# Designing a helical minibinder against a Vagococcus DUF1877 protein

The target is a DUF1877 family protein from Vagococcus, or possibly one domain of it.

Target sequence: MSFFTFSIEGEKMPSLGECDMDDELYDYIYLSFDTLESVWVDGIKRKGFDYCGVSTVEKDIKKLMEILVNWQKSFELLPDTIDISTSIDSQTGEAIPCIYQKKDIMNQLTQIVSICEKAIEMDKRVVVFGL

Starting binder, 83 residues: MAELRIRSASGVWIEIPKEDIIKVSAAVRLRRRGRISREEFYLRVAEVLGSEEAAHYLDEWVESATDDEYREYKRQAAAVLLA

Predicted structure:
Amino acid sequence: MSFFTFSIEGEKMPSLGECDMDDELYDYIYLSFDTLESVWVDGIKRKGFDYCGVSTVEKDIKKLMEILVNWQKSFELLPDTIDISTSIDSQTGEAIPCIYQKKDIMNQLTQIVSICEKAIEMDKRVVVFGL
Amino acid sequence: MAELRIRSASGVWIEIPKEDIIKVSAAVRLRRRGRISREEFYLRVAEVLGSEEAAHYLDEWVESATDDEYREYKRQAAAVLLA
């Protein structure tokens, strides 16, 4: 299993299954993060998250939270089982299915929104672990 | 500070220099996603680390690592990168 982990800077990293975003969900929604500023390990501010590194969100935590809430609203309108495929089989040209239970997607989004809320309350940054 | 250390399933310590962490993590993610085979993973990390021995034990670690161990790997790797 591969996933991003979201945490509050200076706090203990969340337990397994808390504030993780599966790579498949990230692949489906990541273009929405093109307006988010984060600081990468080299100290440079960029848009989005470093898939293979670490990204720190400081000024745009509320925007991150709002993006995720908007996706929750969109997913809520869908059936209980959804295909969030973003991959194509290079030999056949056909989409590779990625079947999720909506509740599992919603749970991941809810947990990350909660970390964002807590970080804002604590006046702390959100750290996003690609790695 | 200059390196990430991981203990393989057989108890051997693997050292990953700071400059290699992001490239190794890219291969680890692809392997954990099932997007590359064990052989492809081994070849990529052997090239990055310049060591077939290190690649052997890193392959062993990736195959045995639980999601909890992968999260601890993320924490430790981040600590090295941000130091």

The site brings together both ends of the target chain, M1 to T5 and F129 to L131. Around them lie an acidic stretch (E18, D20, D23, E24, D27) and a fairly nonpolar patch (V41, Y51, C52, G53, V54). The binder faces this surface with helix 1, the following loop and helix 4.

All structures and binding effects here are computed rather than measured, so they may be mistaken. Every mutation is in the binder, and each trial is compared with the parent sequence, meaning the best design up to that point.

## Helix 4 and the target's strands

The first trial combines Y70V and K74L, and the pair ranks far worse. In the parent sequence, binder Y70 lies against target S2 and F3 and hydrogen-bonds to the L131 backbone. Binder K74 bonds to the backbones of target F3 and F129 while touching both residues and L131. The variant cannot be placed reliably. Neither new side chain can hydrogen-bond, which is a plausible cause, although the blame cannot be divided between them.

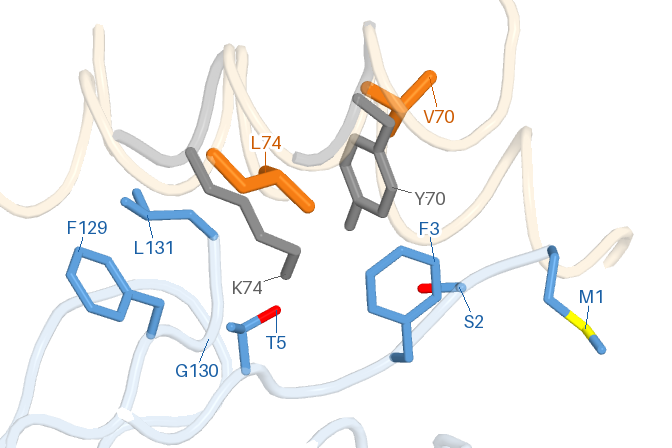
Y70V and K74L laid onto the earlier design's pose near target S2, F3, F129 and L131, with old side chains gray, new ones orange and target residues blue. These views use one predicted model apiece and draw its polar contacts as dashes; only those that persist from model to model count as bonds in the text.

A78V, further along helix 4, is predicted to diminish binding. Alanine rests on target F129, and valine keeps that contact while adding M13. Across the interface, binder R29 trades its bond to the target G130 backbone for bonds to S2 and L131. The branched side chain may nudge the binder into a less favorable position.

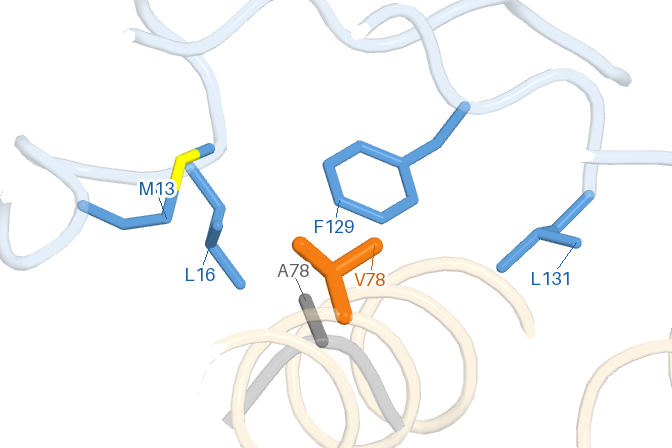
A78V near target M13, F129 and L131, with the old binder laid onto the new pose.

## Helix 1 around target Y51 and C52

With R29E and L81F together, the design is far less likely to bind, by the model. Binder R29 normally forms a salt bridge with target D23, bonds to the G130 backbone and touches F4 and Y51, while binder L81 in helix 4 covers target V41 and L131. No dependable pose emerges for the variant. A glutamate facing D23 should be repelled, but the bulkier phenylalanine could also contribute.

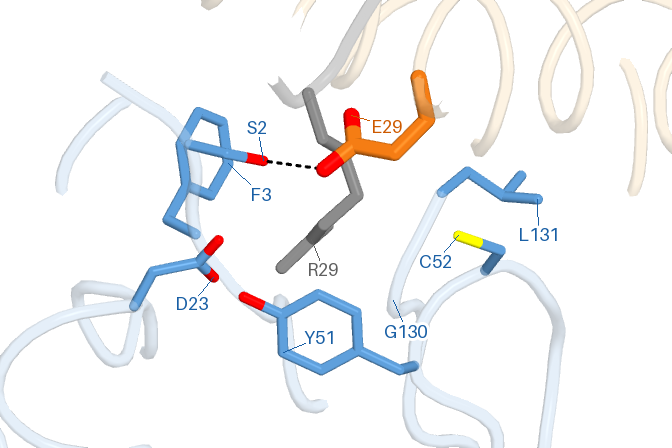
R29E with target S2, D23, Y51, G130 and L131.

I22A ranks better and joins the parent sequence. The helix 1 isoleucine sits against target C52 and G53, whereas alanine only grazes C52, and binder A26 also eases away from that cysteine. In exchange, binder R29 gains a hydrogen bond to target Y51, and binder Y70 bonds to target S2 and settles against L131. Removing bulk at this edge seems to let the center fit better.

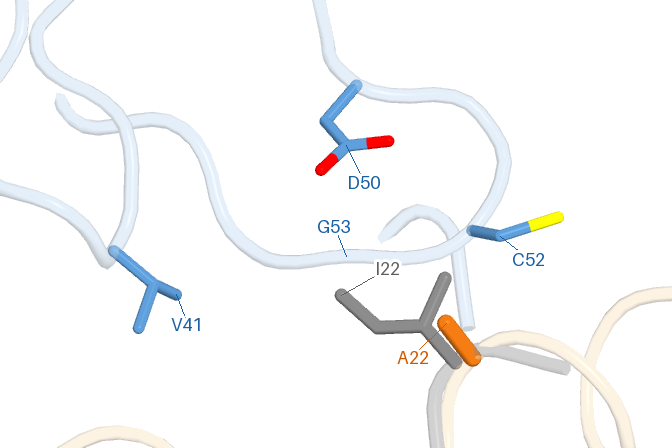
I22A beside target V41, C52 and G53.

A26F is predicted to be neutral, so alanine stays. The ring reaches from helix 1 to target Y51 and C52, where alanine only brushes C52. There appears to be room for it, but the added contact brings no net gain.

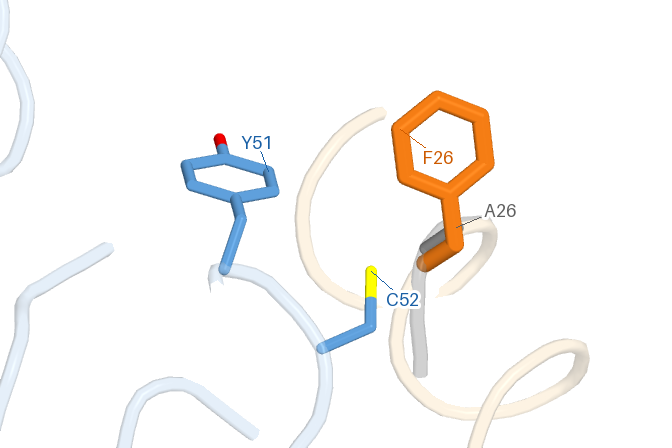
A26F next to target Y51 and C52.

## Both helices near the target's C-terminal end

R75L ranks about level with the parent sequence and is not kept. This helix 4 arginine touches target P14 and forms a salt bridge with E18, while leucine turns to M13 and F129. The nonpolar contacts may roughly repay the lost charge pair, though contacts also shift around binder R29 and R33.

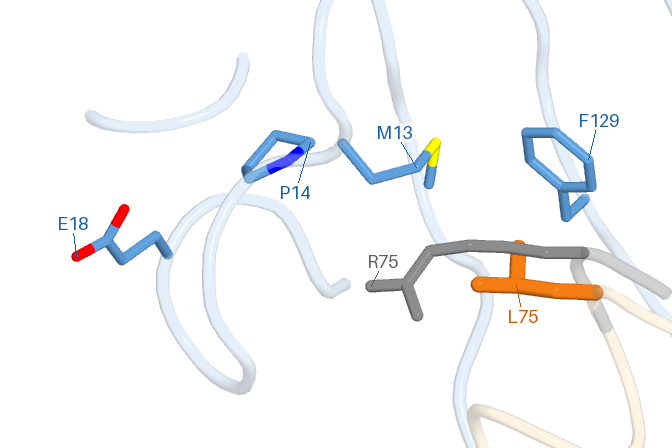
R75L among target M13, P14, E18 and F129.

The next trial pairs R29K with A78G, and it is predicted to boost binding. Lysine keeps arginine's salt bridge to target D23 and its bond to the G130 backbone. It gives up hydrogen bonds to F3 and Y51, and lies along S2, Y51, G130 and L131. Glycine leaves only light contact with target V54, F129 and L131 where alanine rested on F129, and binder R33 gains a salt bridge to target E24. Both mutations enter the parent sequence, though this trial alone cannot say which one helps.

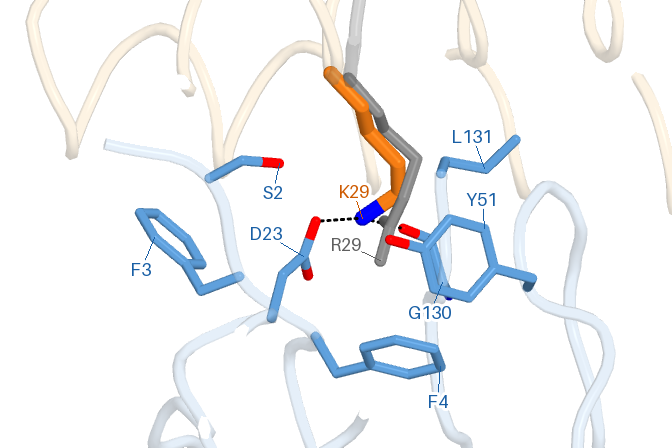
R29K with target S2, F3, D23, Y51, G130 and L131.

## The basic face of helix 1 and the adjoining loop

R35H leaves the design about as likely to bind, by the model, and is set aside. The loop arginine hydrogen-bonds to target S87, whereas histidine makes no lasting contact with the target. That outlying bond seems to be worth little.

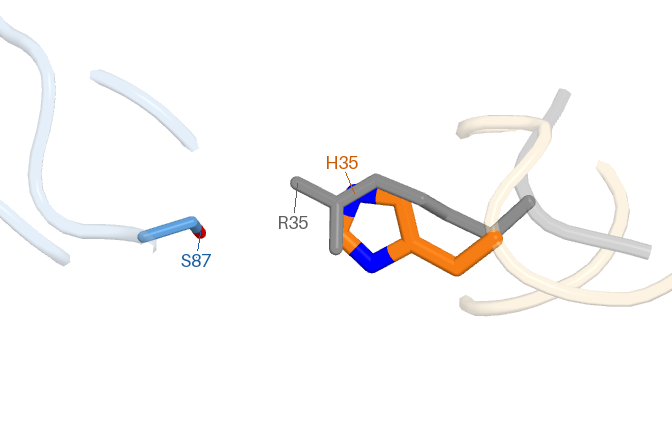
R35H near target S87.

K29R, which restores arginine while keeping G78, ranks worse. Arginine still pairs with target D23 and bonds to the G130 backbone, even adding a bond to the Y51 backbone. However, it loses lysine's snug contact with S2 and L131, and binder Y70 no longer rests against target L131. Lysine therefore earns its place in this background, perhaps because its slimmer tip fits better between the target's chain ends.

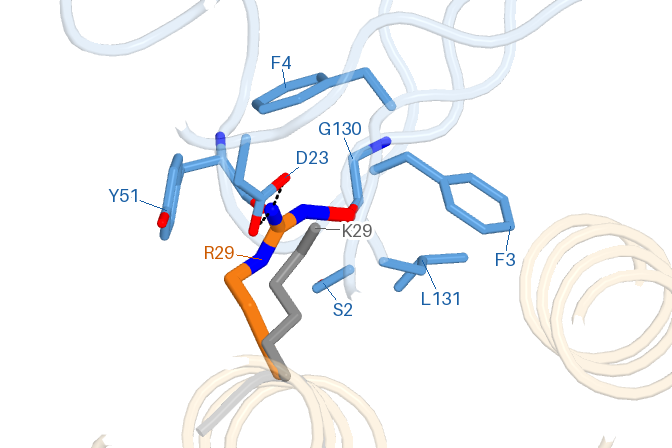
K29R with target S2, F4, D23, Y51, G130 and L131.

Back in the loop, R35K has a neutral predicted effect, and arginine remains. Lysine keeps the positive charge but only skims target S87 in place of the hydrogen bond. As with histidine, losing that bond carries no evident cost.

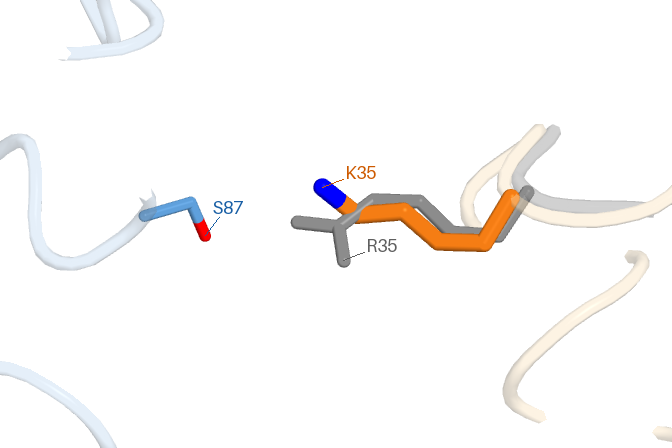
R35K near target S87.

K29S is predicted to be strongly deleterious. Serine hydrogen-bonds to target S2 and D23, but it has neither the charge for a salt bridge nor the length to lie along Y51, G130 and L131. Binder Y70 and K74 also stop resting against target L131. Polarity alone seems a poor substitute for a long, charged side chain.

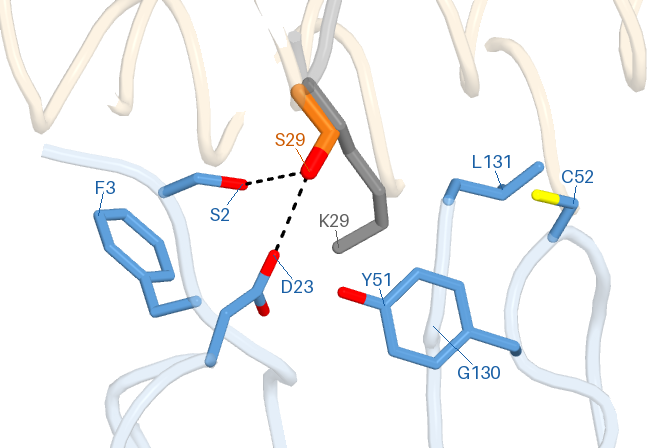
K29S with target S2, D23, Y51, G130 and L131.

One helical turn away, R33H ranks far worse. Arginine forms salt bridges with target E24 and D27, hydrogen-bonds to Y51 and touches S2 and D23. Histidine manages hydrogen bonds to S2 and E24, but the salt bridges and the Y51 bond disappear. Being shorter and mostly uncharged, it is probably a poor match for this acidic patch.

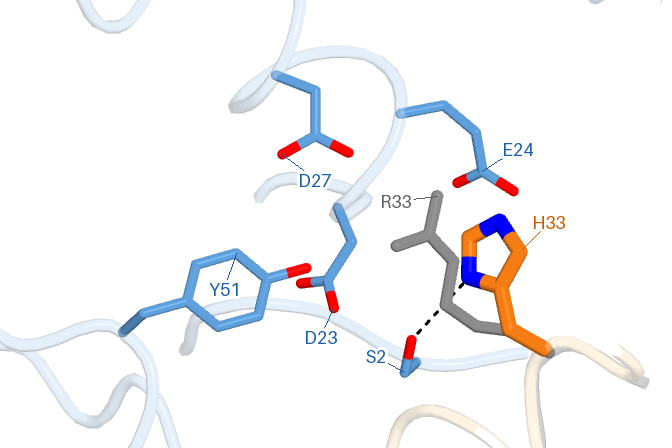
R33H facing target S2, D23, E24, D27 and Y51.

## Contacts around target F3 and L131

Combining R71L and L82F in helix 4 is predicted to diminish binding sharply. Binder R71 lies on target F3 and pairs with D20, whereas leucine moves over to S15 and L16. At position 82, contact shifts from target V41 to V54. Binder R32 also loses its backbone-to-backbone bond with target M1, suggesting a wider displacement. The lost salt bridge is a reasonable suspect, but neither mutation is tested alone.

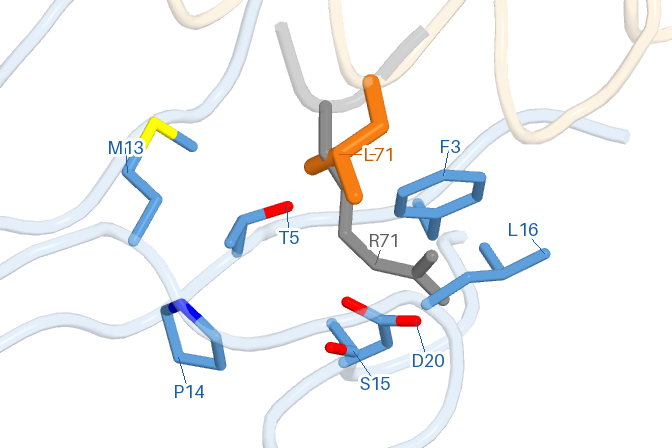
R71L with target F3, S15, L16 and D20.

K29M makes the design much less likely to bind, by the model. Methionine is nearly as long as lysine but uncharged, and it keeps only the contact with target Y51. The D23 salt bridge and the G130 backbone bond both go. Taken with the serine and arginine results, this suggests that position 29 needs reach, positive charge and a slim shape together.

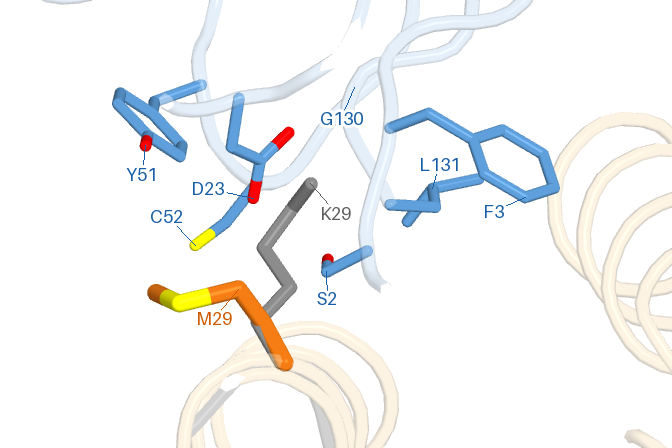
K29M with target S2, D23, Y51, G130 and L131.

For K74E, the predicted effect is severely deleterious. The helix 4 lysine ties together the backbones of target F3 and F129, presumably by donating hydrogen bonds to their carbonyl oxygens. Glutamate cannot do that and brings a negative charge to an acidic target, and the variant has no trustworthy pose. Loss of this donor would also fit the earlier result for Y70V with K74L.

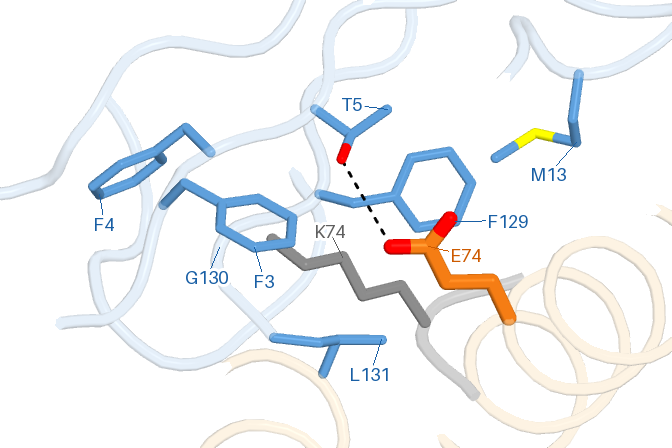
K74E with target F3, F129, G130 and L131.

S25Q in helix 1 ranks far below the parent sequence. Serine simply touches target L131, while glutamine adds contact with C52 and a hydrogen bond to the L131 backbone. Meanwhile, binder K29 loses its close fit against target S2 and G130, and binder R32 leaves S2. The larger side chain may win its local contacts by displacing more valuable ones.

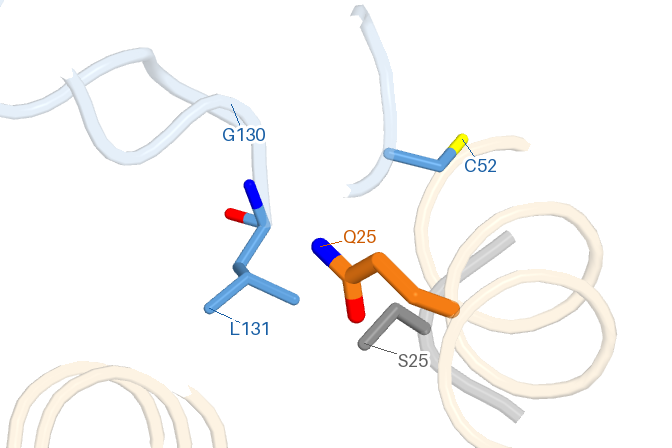
S25Q beside target C52, G130 and L131.

S25N together with L81Q is predicted to weaken binding greatly. Asparagine still touches target L131, but glutamine at 81 only skims V41, G53, V54 and L131, where leucine sat firmly on V41 and L131. Binder K29 and R32 show the same losses as with S25Q. Extra bulk at 25, a polar group on a nonpolar patch, or both could be responsible.

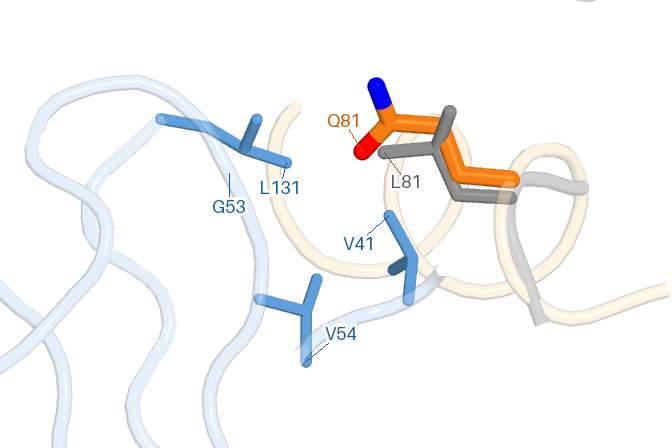
L81Q with target V41, G53, V54 and L131.

## What this target wants from a binder

The best design carries I22A, R29K and A78G. It ranks far better than the starting binder, and its interface is predicted with confidence.

Final sequence: MAELRIRSASGVWIEIPKEDIAKVSAAVKLRRRGRISREEFYLRVAEVLGSEEAAHYLDEWVESATDDEYREYKRQAGAVLLA

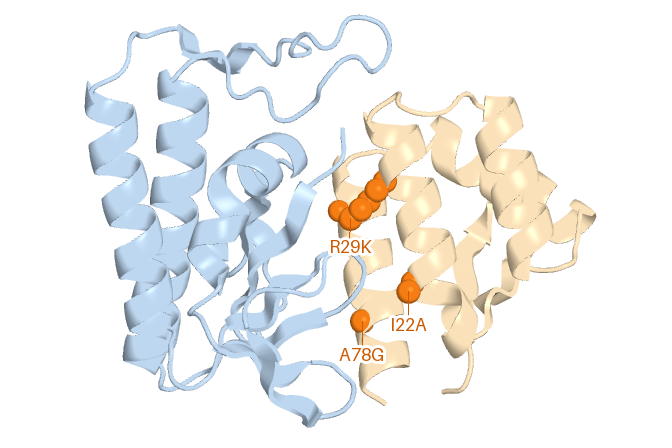
The whole final complex, with the target pale blue, the binder pale orange and side chains that differ from the start as orange spheres.

The predictions favor long, positive binder side chains at the center of the site. Position 29 does best with lysine, reaching target D23 and the G130 backbone. Position 33 prefers arginine against target E24 and D27, and position 74 prefers lysine against the F3 and F129 backbones. Binder Y70, R71 and L81 also look worth keeping, for hydrogen bonding at the target's chain ends, pairing with D20 and covering V41 and L131 respectively, though they are only ever changed in pairs of mutations.

Around that center, the model favors small binder residues: alanine at 22, serine at 25 and little bulk at 78, where valine ranks worse and glycine's own contribution is unresolved. Positions 26, 35 and 75 tolerate the replacements tried. The changes to avoid are removing or reversing the central positive charges, and adding bulk that gains a local contact while disturbing the fit around target S2, G130 and L131.